# Designing an antibody against a resolvase domain

The target is the N-terminal domain of a bacterial resolvase, an enzyme of site-specific DNA recombination. The site considered here spans the start of the chain, several strands, and neighbouring loops and helices, mixing hydrophobic and charged side chains.

Target sequence: MFRAGLYARVSTDDQQTMPLQIRALREYTVRRGWMIALQVKEIGSGASERQLREKLLEAARRREIDVVLVWRLDRWGRSVADLLATLQELEHLGVGFVSLTEALDL

The binder is an antibody Fv with a heavy chain (HC) and a light chain (LC), each numbered sequentially.

Starting design: VH: QVQLQQSGGGSVKPGGSLKLSCSASGFTVSNYIMSWVRQTPEKRLEWVASMSHDGKTLYPDTVKGRFTISRDTVKNIVYLQMSSLRSEDTAMYYCVRHYGRYDYWGQGTTVTVSS VL: DVLLTQTPLSLPVSLGEQASISCRSSQSLDLFLAKRVIEWYLQKPGQSPKLLIYKNSFRASGVPDRFSGSGSGTDFTLKISRVEAEDLGIYYCFQSFELPPTFGGGTKLEIK

Predicted structure:
Amino acid sequence: MFRAGLYARVSTDDQQTMPLQIRALREYTVRRGWMIALQVKEIGSGASERQLREKLLEAARRREIDVVLVWRLDRWGRSVADLLATLQELEHLGVGFVSLTEALDL
Amino acid sequence: QVQLQQSGGGSVKPGGSLKLSCSASGFTVSNYIMSWVRQTPEKRLEWVASMSHDGKTLYPDTVKGRFTISRDTVKNIVYLQMSSLRSEDTAMYYCVRHYGRYDYWGQGTTVTVSS
Amino acid sequence: DVLLTQTPLSLPVSLGEQASISCRSSQSLDLFLAKRVIEWYLQKPGQSPKLLIYKNSFRASGVPDRFSGSGSGTDFTLKISRVEAEDLGIYYCFQSFELPPTFGGGTKLEIK
């Protein structure tokens, strides 16, 4: 079974949209036949560090997940440098990364 | 030391039932995905059941409704209840632990279904 | 279902030769940055299958570096740089990226 780590992030002013983001991610895992091994929800402004995202990176290092799943890339990272660094680490660990909006654009 | 010790196989006529057991030591079965994989006489490997750590079960269409994976978390045992057995269910059945991959396999238990 | 087709079905070799086993999937097994999905198992005579390679190319603990895996998309390869007697048996590729999880049909590595 392919094991997914779900990451959902909304702003403090937009917390009511968290259930919609989570539902979309969960429905995607069902469609793929993936298991949810970890689900992380983070609330913060765009300027905030992504402290709870580290739980998914630690799960990847412990070989507990096979793929990270996010709604959009900007939910995972806010800068090119941050995105590149974290995606390079995931690739080195052999952990996939899927953004729902990028999968739809393909 | 991780070990998976299997029992419960045998010969049965078509339409019969068997229950396979897999006793785990060195880990707790409810912390892992536990699976059953069978090997046909032609040496093909087929996945036939999984149970997630939270108890969710999955089956291929070929055995759905006839096979049931279950566990006893006190005794640390995984079971495969097989019913309505057919000749094509004849195989060596392996109990397998999944931690990103099938990292430990039991010794196998033979099931023969013949008239 | 994802069909994994292994070639050859039987691979006779001399000890010390290189061996190469192909696994081809009926559909692409990658998404954006989710490309490492193939595992390889060896079943030696009289034994249960044992993991050799996971995530296309990572060797399992204790697996010698003469074993290497490669490939992406639909084409995956296992190579053994110098075959030794303990390498004989049946090799299976495997995917669990799509349900149901499926195995290749197997490749028997045997002495000429």

All structures and binding effects described here are computed, not measured. Each variant is compared with the template, the best design so far. The first template is the starting design, for which no reliable binding pose is predicted.

## 1. LC F32->W

This mutation enlarges an aromatic side chain in CDR-L1 whose contacts are not yet defined. Predicted binding is weaker, and the template stays. The variant also lacks a dependable pose, so no structural reason can be given.

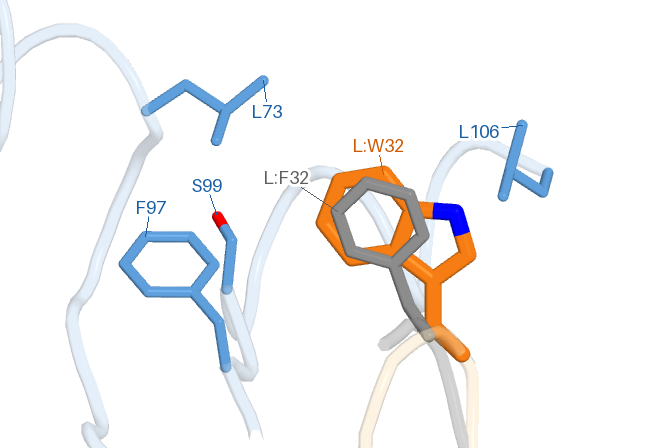
LC F32->W near target L73, F97, S99 and L106, with the old side chain gray, the new one orange and target residues blue. Only one of the repeated predictions is pictured each time, with dashes for its possible hydrogen bonds; the discussion ignores those that don't recur across predictions.

## 2. LC R36->K and V37->I

Both mutations are conservative changes in CDR-L1, at positions without established partners. The variant underperforms in silico and is dropped. Its placement remains uncertain, leaving no contacts to interpret.

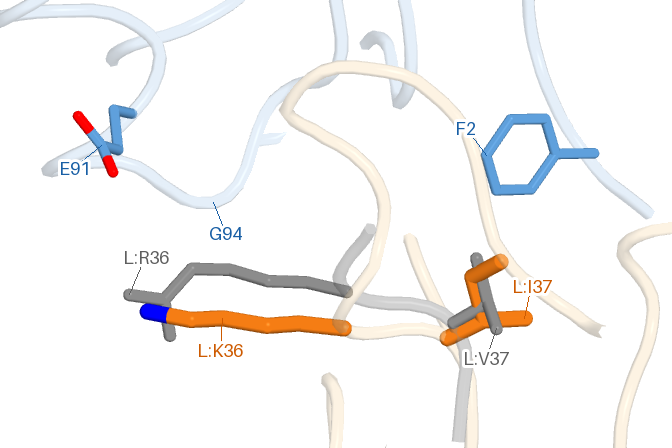
LC R36->K and V37->I with target F2, E91 and G94.

## 3. LC K55->I

A lysine in CDR-L2, its partners unknown, becomes a branched hydrophobic residue. This is expected to hurt, so the lysine stays. Losing the charge may matter, but neither model is firm enough to show it.

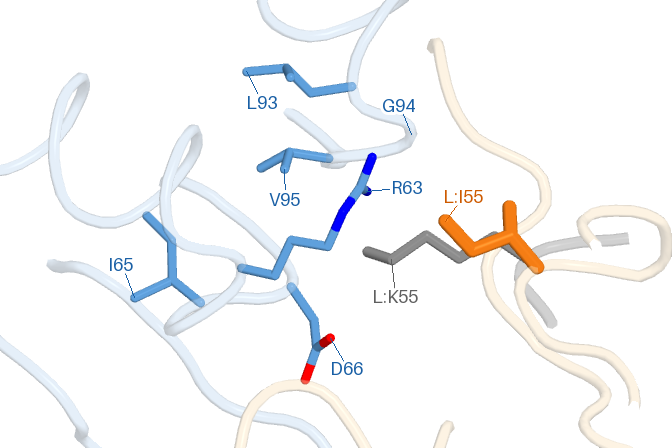
LC K55->I with target R63, D66, L93 and G94.

## 4. HC R101->A

This mutation cuts a long, positive CDR-H3 side chain, again without defined contacts, down to a methyl group. Predicted binding is far stronger, and the variant becomes the template.

A credible pose now appears, although HC A101 makes no steady contact with the target. The gain probably comes from removing an obstacle: arginine may crowd the interface or repel nearby target R63.

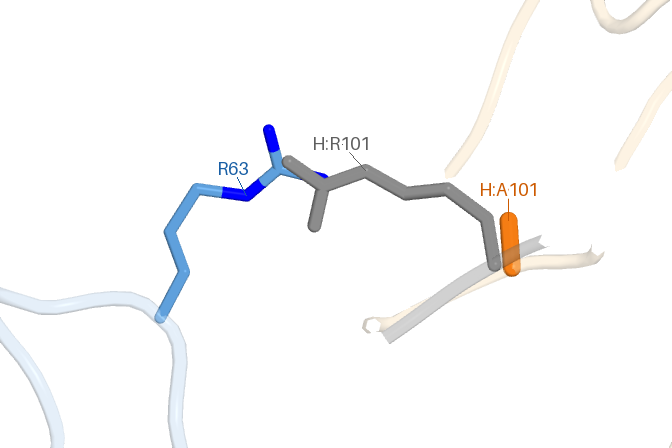
HC R101->A beside target R63.

## 5. LC L31->E, L33->G and A34->I

In CDR-L1, LC L31 rests against target Y28, V98 and A103. LC L33 packs against target F97 and shares a backbone hydrogen bond with it, while LC A34 only grazes target V67 and G96 to V98.

The modelled interaction gets weaker, and the template is unchanged. LC E31 forms a salt bridge with target R32, LC G33 retains only the backbone bond, and LC I34 reaches target F2, W34, V67 and V98. The packing lost with the two leucines plausibly outweighs these gains.

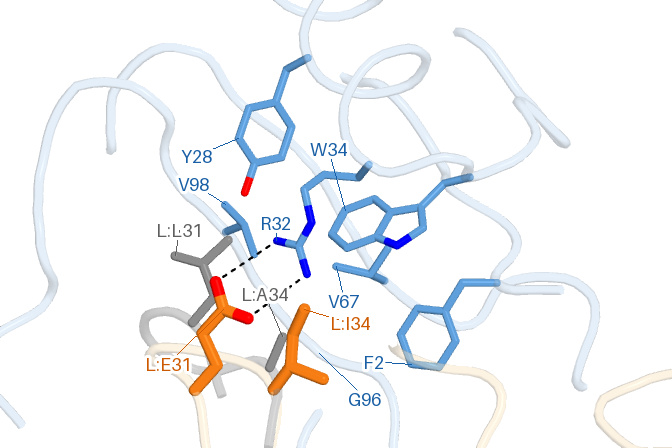
LC A34->I and L31->E with target F2, Y28, R32, W34, V67 and V98.

## 6. HC Y99->I and LC F97->Y

HC Y99, in CDR-H3, hydrogen-bonds to the backbone of target R62 and lies against target R63 and E64. LC F97, in CDR-L3, packs against target F2 and W34 and makes a backbone hydrogen bond to the latter.

The pair underperforms badly in silico and is discarded. HC I99 hardly reaches the target, while LC Y97 keeps the old contacts and adds a hydrogen bond to target R32. Branching in CDR-H3 or a hydroxyl near hydrophobic residues could be costly, but the effects cannot be separated.

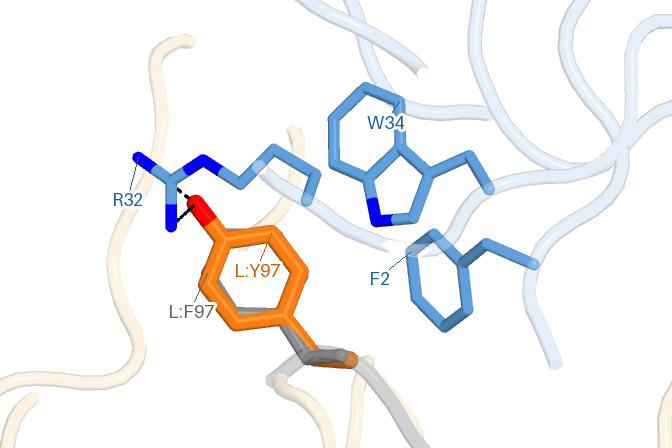
LC F97->Y with target F2, R32 and W34.

## 7. HC G100->E with LC A34->L and R36->F

HC G100, in CDR-H3, skims target R3 and D66, and LC A34 is only lightly engaged. LC R36 forms a salt bridge with target E91 and touches target G94.

Predicted binding is much weaker, so none of these mutations is kept. HC E100 pairs with target R63 and LC L34 gains hydrophobic contacts, but LC F36 finds no steady partner and LC Y54 loses its packing on target R63. Replacing glycine may also strain the loop. A new salt bridge does not guarantee a net gain.

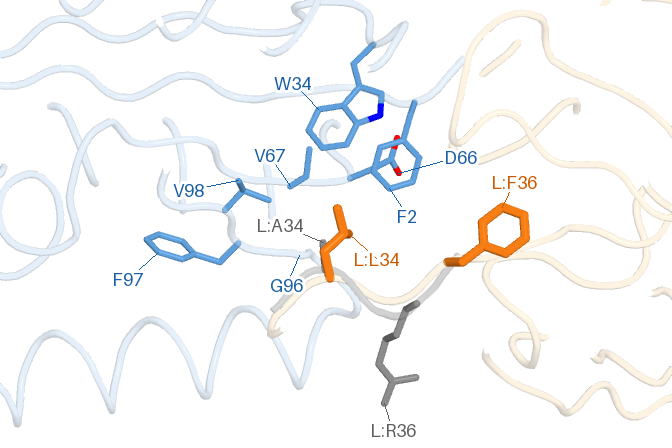
LC A34->L and R36->F with target F2, W34, D66, V67 and V98.

## 8. LC L31->F and A34->W

Aromatic rings replace LC L31, which contacts target Y28, V98 and A103, and the small LC A34 beside the target's G96 to V98 strand. The modelled interaction gets far weaker, and the template stands.

LC F31 just brushes target R32, and LC W34 lies against target L87 and E91. LC L33 loses both its packing and its backbone bond with target F97, suggesting that the added bulk displaces the loop.

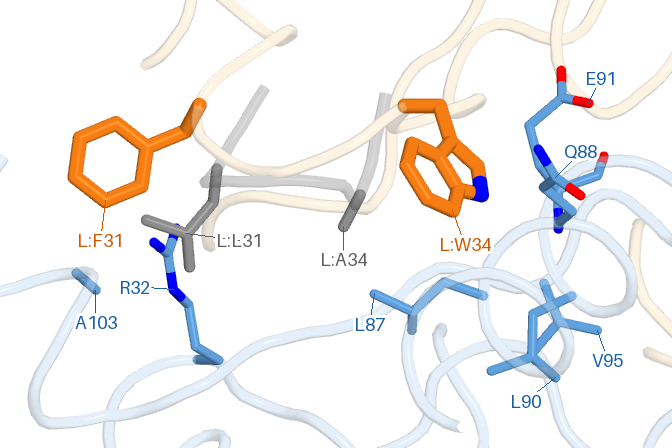
LC L31->F and A34->W with target R32, L87, E91 and A103.

## 9. HC H98->W and LC L33->S

HC H98, in CDR-H3, hydrogen-bonds to the backbone of target M1 and packs against target R3. LC L33 holds target F97 through both side chain and backbone.

These mutations are expected to hurt severely and are rejected. No reliable pose remains. Tryptophan may be too large beside the target's N-terminus, and serine cannot supply leucine's hydrophobic surface; either could be responsible.

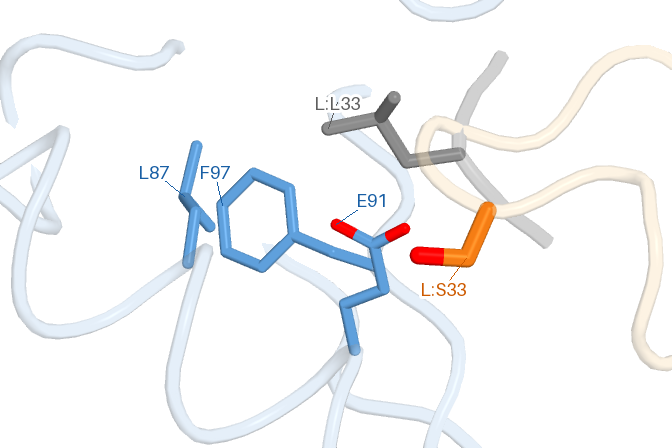
LC L33->S with target L87, E91 and F97.

## 10. HC S52->Y with LC K55->Q and F97->V

HC S52, in CDR-H2, touches target M35. LC K55 forms a salt bridge with target D66 and a hydrogen bond to the backbone of target G94, while LC F97 sits against target F2 and W34.

The variant greatly underperforms the template in silico and is set aside. The pose becomes uncertain. Crowding at target M35, the missing charge and reduced hydrophobic packing are all possible causes.

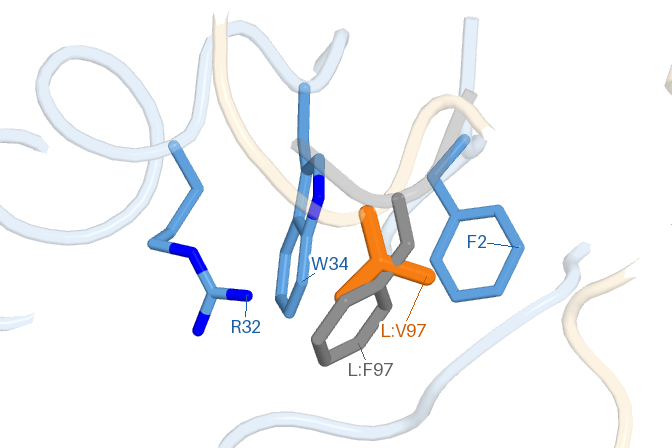
LC F97->V with target F2, R32 and W34.

## 11. LC A34->I

Here the only mutation is at the alanine that grazes target V67 and G96 to V98. Predicted binding is essentially unchanged, and the template stays.

LC I34 packs against target F2, W34, V67 and V98, but LC L31 loses target Y28 and V98. One residue seems to gain what its neighbour gives up. This also suggests that the leucine mutations caused the decline in variant 5.

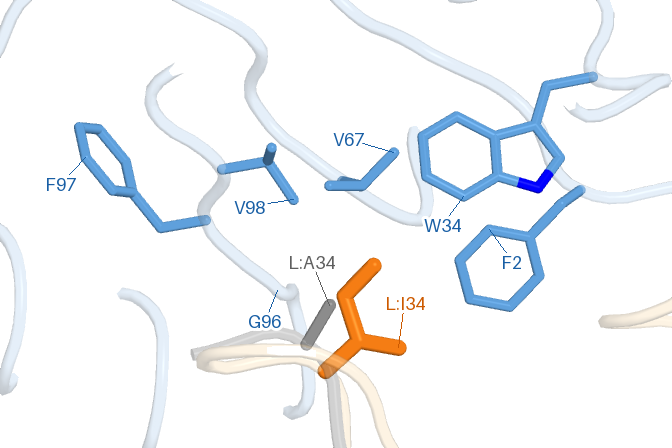
LC A34->I with target F2, W34, V67 and V98.

## 12. HC S52->G and LC L99->V

Both side chains shrink: HC S52 against target M35, and LC L99, in CDR-L3, against target G33. The variant performs about equally in silico and is not adopted.

HC G52 keeps only a faint contact, while LC V99 still reaches target G33. Neither original side chain appears essential.

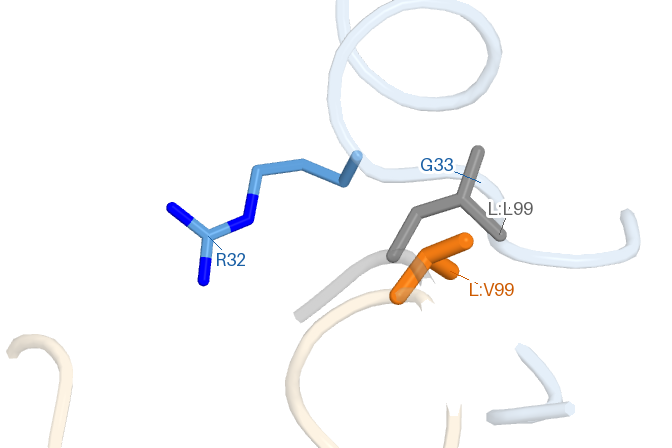
LC L99->V with target R32 and G33.

## 13. HC K56->S with LC F32->G and L99->H

HC K56, in CDR-H2, has no steady partner. LC F32 packs against target L73, F97, V98 and E102, and LC L99 touches target G33. The modelled interaction gets stronger, and all three mutations enter the template.

HC S56 remains unengaged, LC G32 only brushes target F97 and L104, and LC H99 keeps the contact with target G33. HC L58 newly meets target M35. Glycine may let CDR-L1 settle, or losing the lysine may ease repulsion from an arginine-rich target, but no mutation can be credited individually.

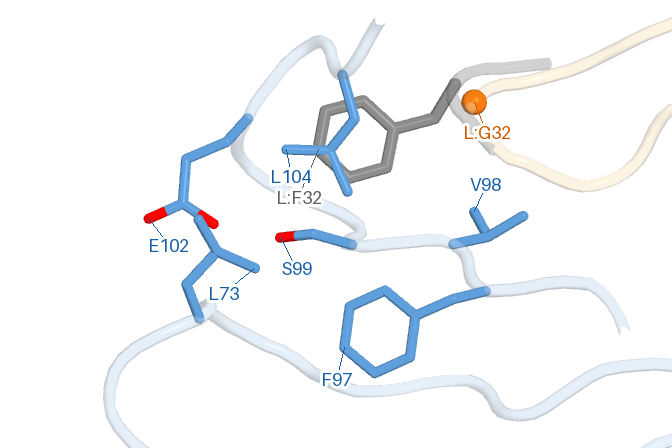
LC F32->G with target L73, F97, V98, E102 and L104.

## 14. HC Y99->G and LC F97->L

This variant removes the ring of HC Y99 from target R62 to E64, and that of LC F97 from target F2 and W34. Little change in binding is predicted, and the template is retained.

HC G99 makes only glancing contacts. LC L97 keeps its packing on target F2 and its backbone bond to target W34. Neither ring seems indispensable here, so the loss in variant 6 may reflect the particular replacements or the earlier template.

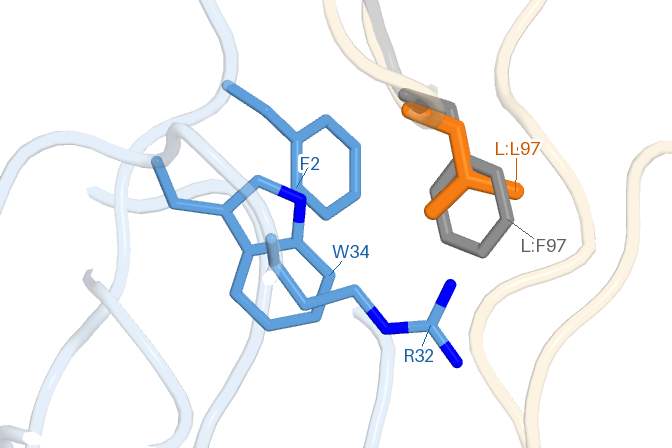
LC F97->L with target F2, R32 and W34.

## 15. LC A34->I and P101->A

LC A34 still barely reaches target V67 and the neighbouring strand, while LC P101, in CDR-L3, rests on target M1. The variant outperforms the template in silico and replaces it.

LC I34 again contacts target F2, W34, V67 and V98, and LC A101 largely withdraws from target M1. HC H53 gains target A37, while LC L31, R36 and V37 lose some packing. Since isoleucine alone was neutral earlier, the gain may come from removing proline or from a loop that now accommodates isoleucine better.

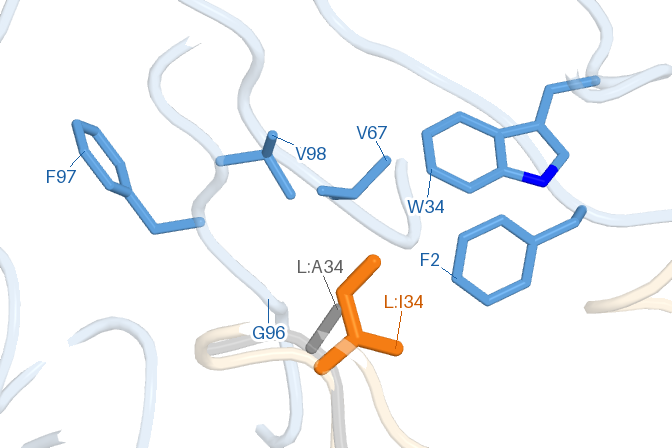
LC A34->I with target F2, W34, V67 and V98.

## 16. HC H53->V and LC R36->N

HC H53, in CDR-H2, packs against target A37, and LC R36 now only skims target G94. Predicted binding is far weaker, and both original residues stay.

Neither replacement holds a steady contact, though LC Y54 gains a hydrogen bond to target R63. The lost contacts look too modest to explain so large a drop.

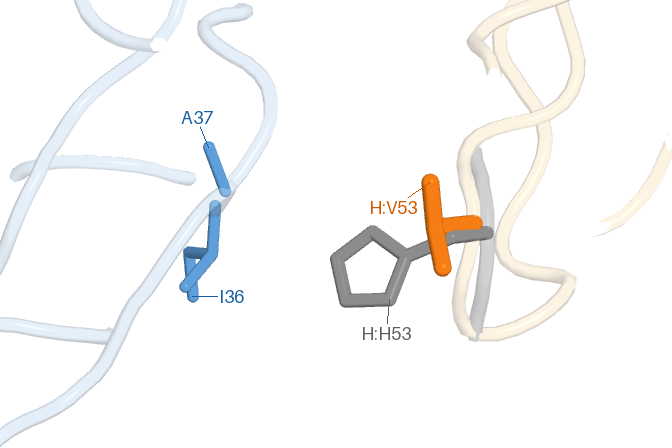
HC H53->V with target I36 and A37.

## 17. LC F58->I and H99->F

LC F58, in CDR-L2, lies against target L93, and LC H99 against target G33. The combination is expected to hurt and is not kept.

LC F99 preserves its contact, but LC I58 no longer reaches target L93. That lost hydrophobic packing is the likelier cause, and a new hydrogen bond from LC Y54 to target R63 does not compensate.

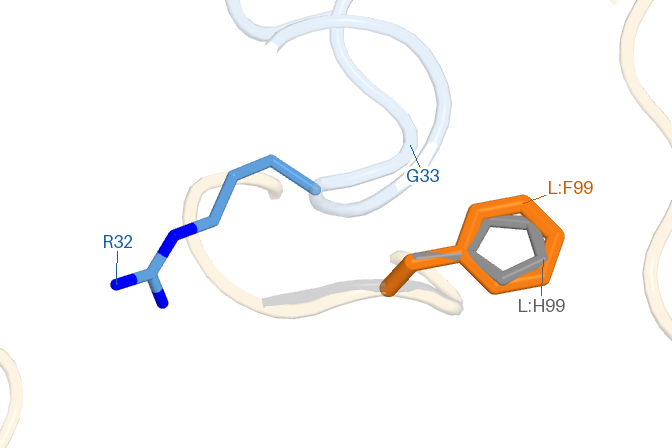
LC H99->F with target R32 and G33.

## 18. HC Y102->E

A CDR-H3 tyrosine that just grazes target M1 becomes acidic. The modelled interaction is about as strong as before, and the template stays.

HC E102 has no steady partner, and HC H98 loses target M1 and R3. Meanwhile HC D54 forms a salt bridge with target R26, HC H53 bonds to the backbone of target I36, and HC L58 meets target G33. Gains in CDR-H2 apparently offset losses in CDR-H3.

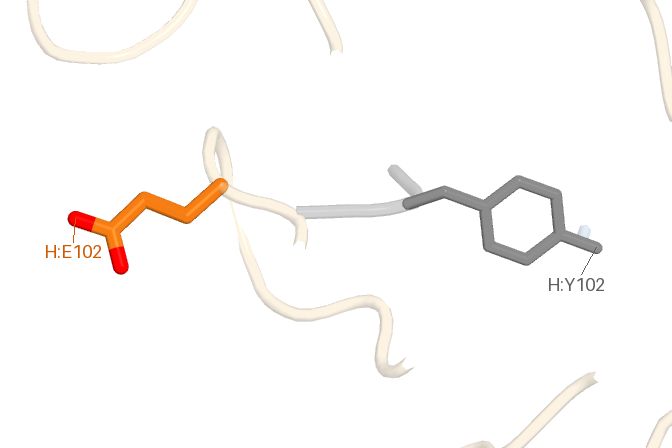
HC Y102->E with the old binder laid onto the new pose and no target residue close enough to draw.

## The resulting design

The best design overall is variant 15, carrying HC K56->S and R101->A with LC F32->G, A34->I, L99->H and P101->A. Its predicted binding is far stronger than that of the starting design, and its interface is modelled with confidence.

Final design: VH: QVQLQQSGGGSVKPGGSLKLSCSASGFTVSNYIMSWVRQTPEKRLEWVASMSHDGSTLYPDTVKGRFTISRDTVKNIVYLQMSSLRSEDTAMYYCVRHYGAYDYWGQGTTVTVSS VL: DVLLTQTPLSLPVSLGEQASISCRSSQSLDLGLIKRVIEWYLQKPGQSPKLLIYKNSFRASGVPDRFSGSGSGTDFTLKISRVEAEDLGIYYCFQSFEHPATFGGGTKLEIK

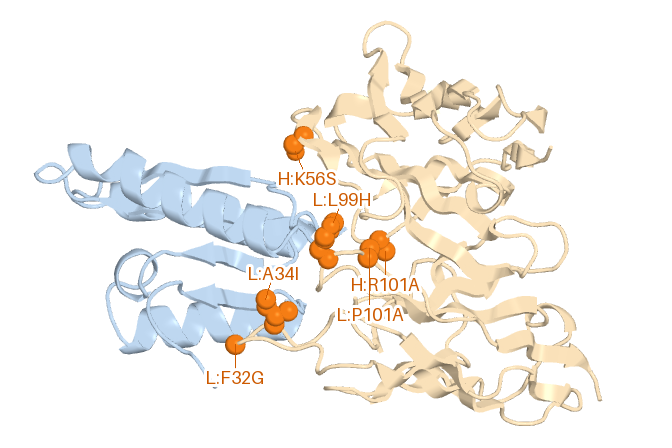
The final complex, with the target pale blue, the binder pale orange and side chains that differ from the start shown as orange spheres.

## What this target wants

The predictions favor hydrophobic side chains of moderate size at the core. LC L33 covers target L87, F97, L104 and L106, while LC I34 and F97 share target F2 and W34; leucine also appears acceptable at LC 97. The ring of LC F58 reaches target L93. HC I33, W47, S50 and H98 surround target M1, and HC L58 and H53 meet target M35 and A37.

Polar contacts complete the modelled interface. A positive LC K55 pairs with target D66, a negative LC E98 pairs with target R32, and HC H98 and LC S96 hydrogen-bond to the target's N-terminal backbone.

The clearest preference is for alanine over arginine at HC 101. Glycine at LC 32 belongs to a favorable combination, whereas tryptophan there is disfavored. Mostly on the evidence of combined mutations, the predictions also argue against bulky rings at LC 31, LC 34, HC 52 and HC 98, against shrinking LC L33, and against replacing HC H53 or LC R36, K55 and F58. Room for the loops to fit appears to matter as much as added contacts.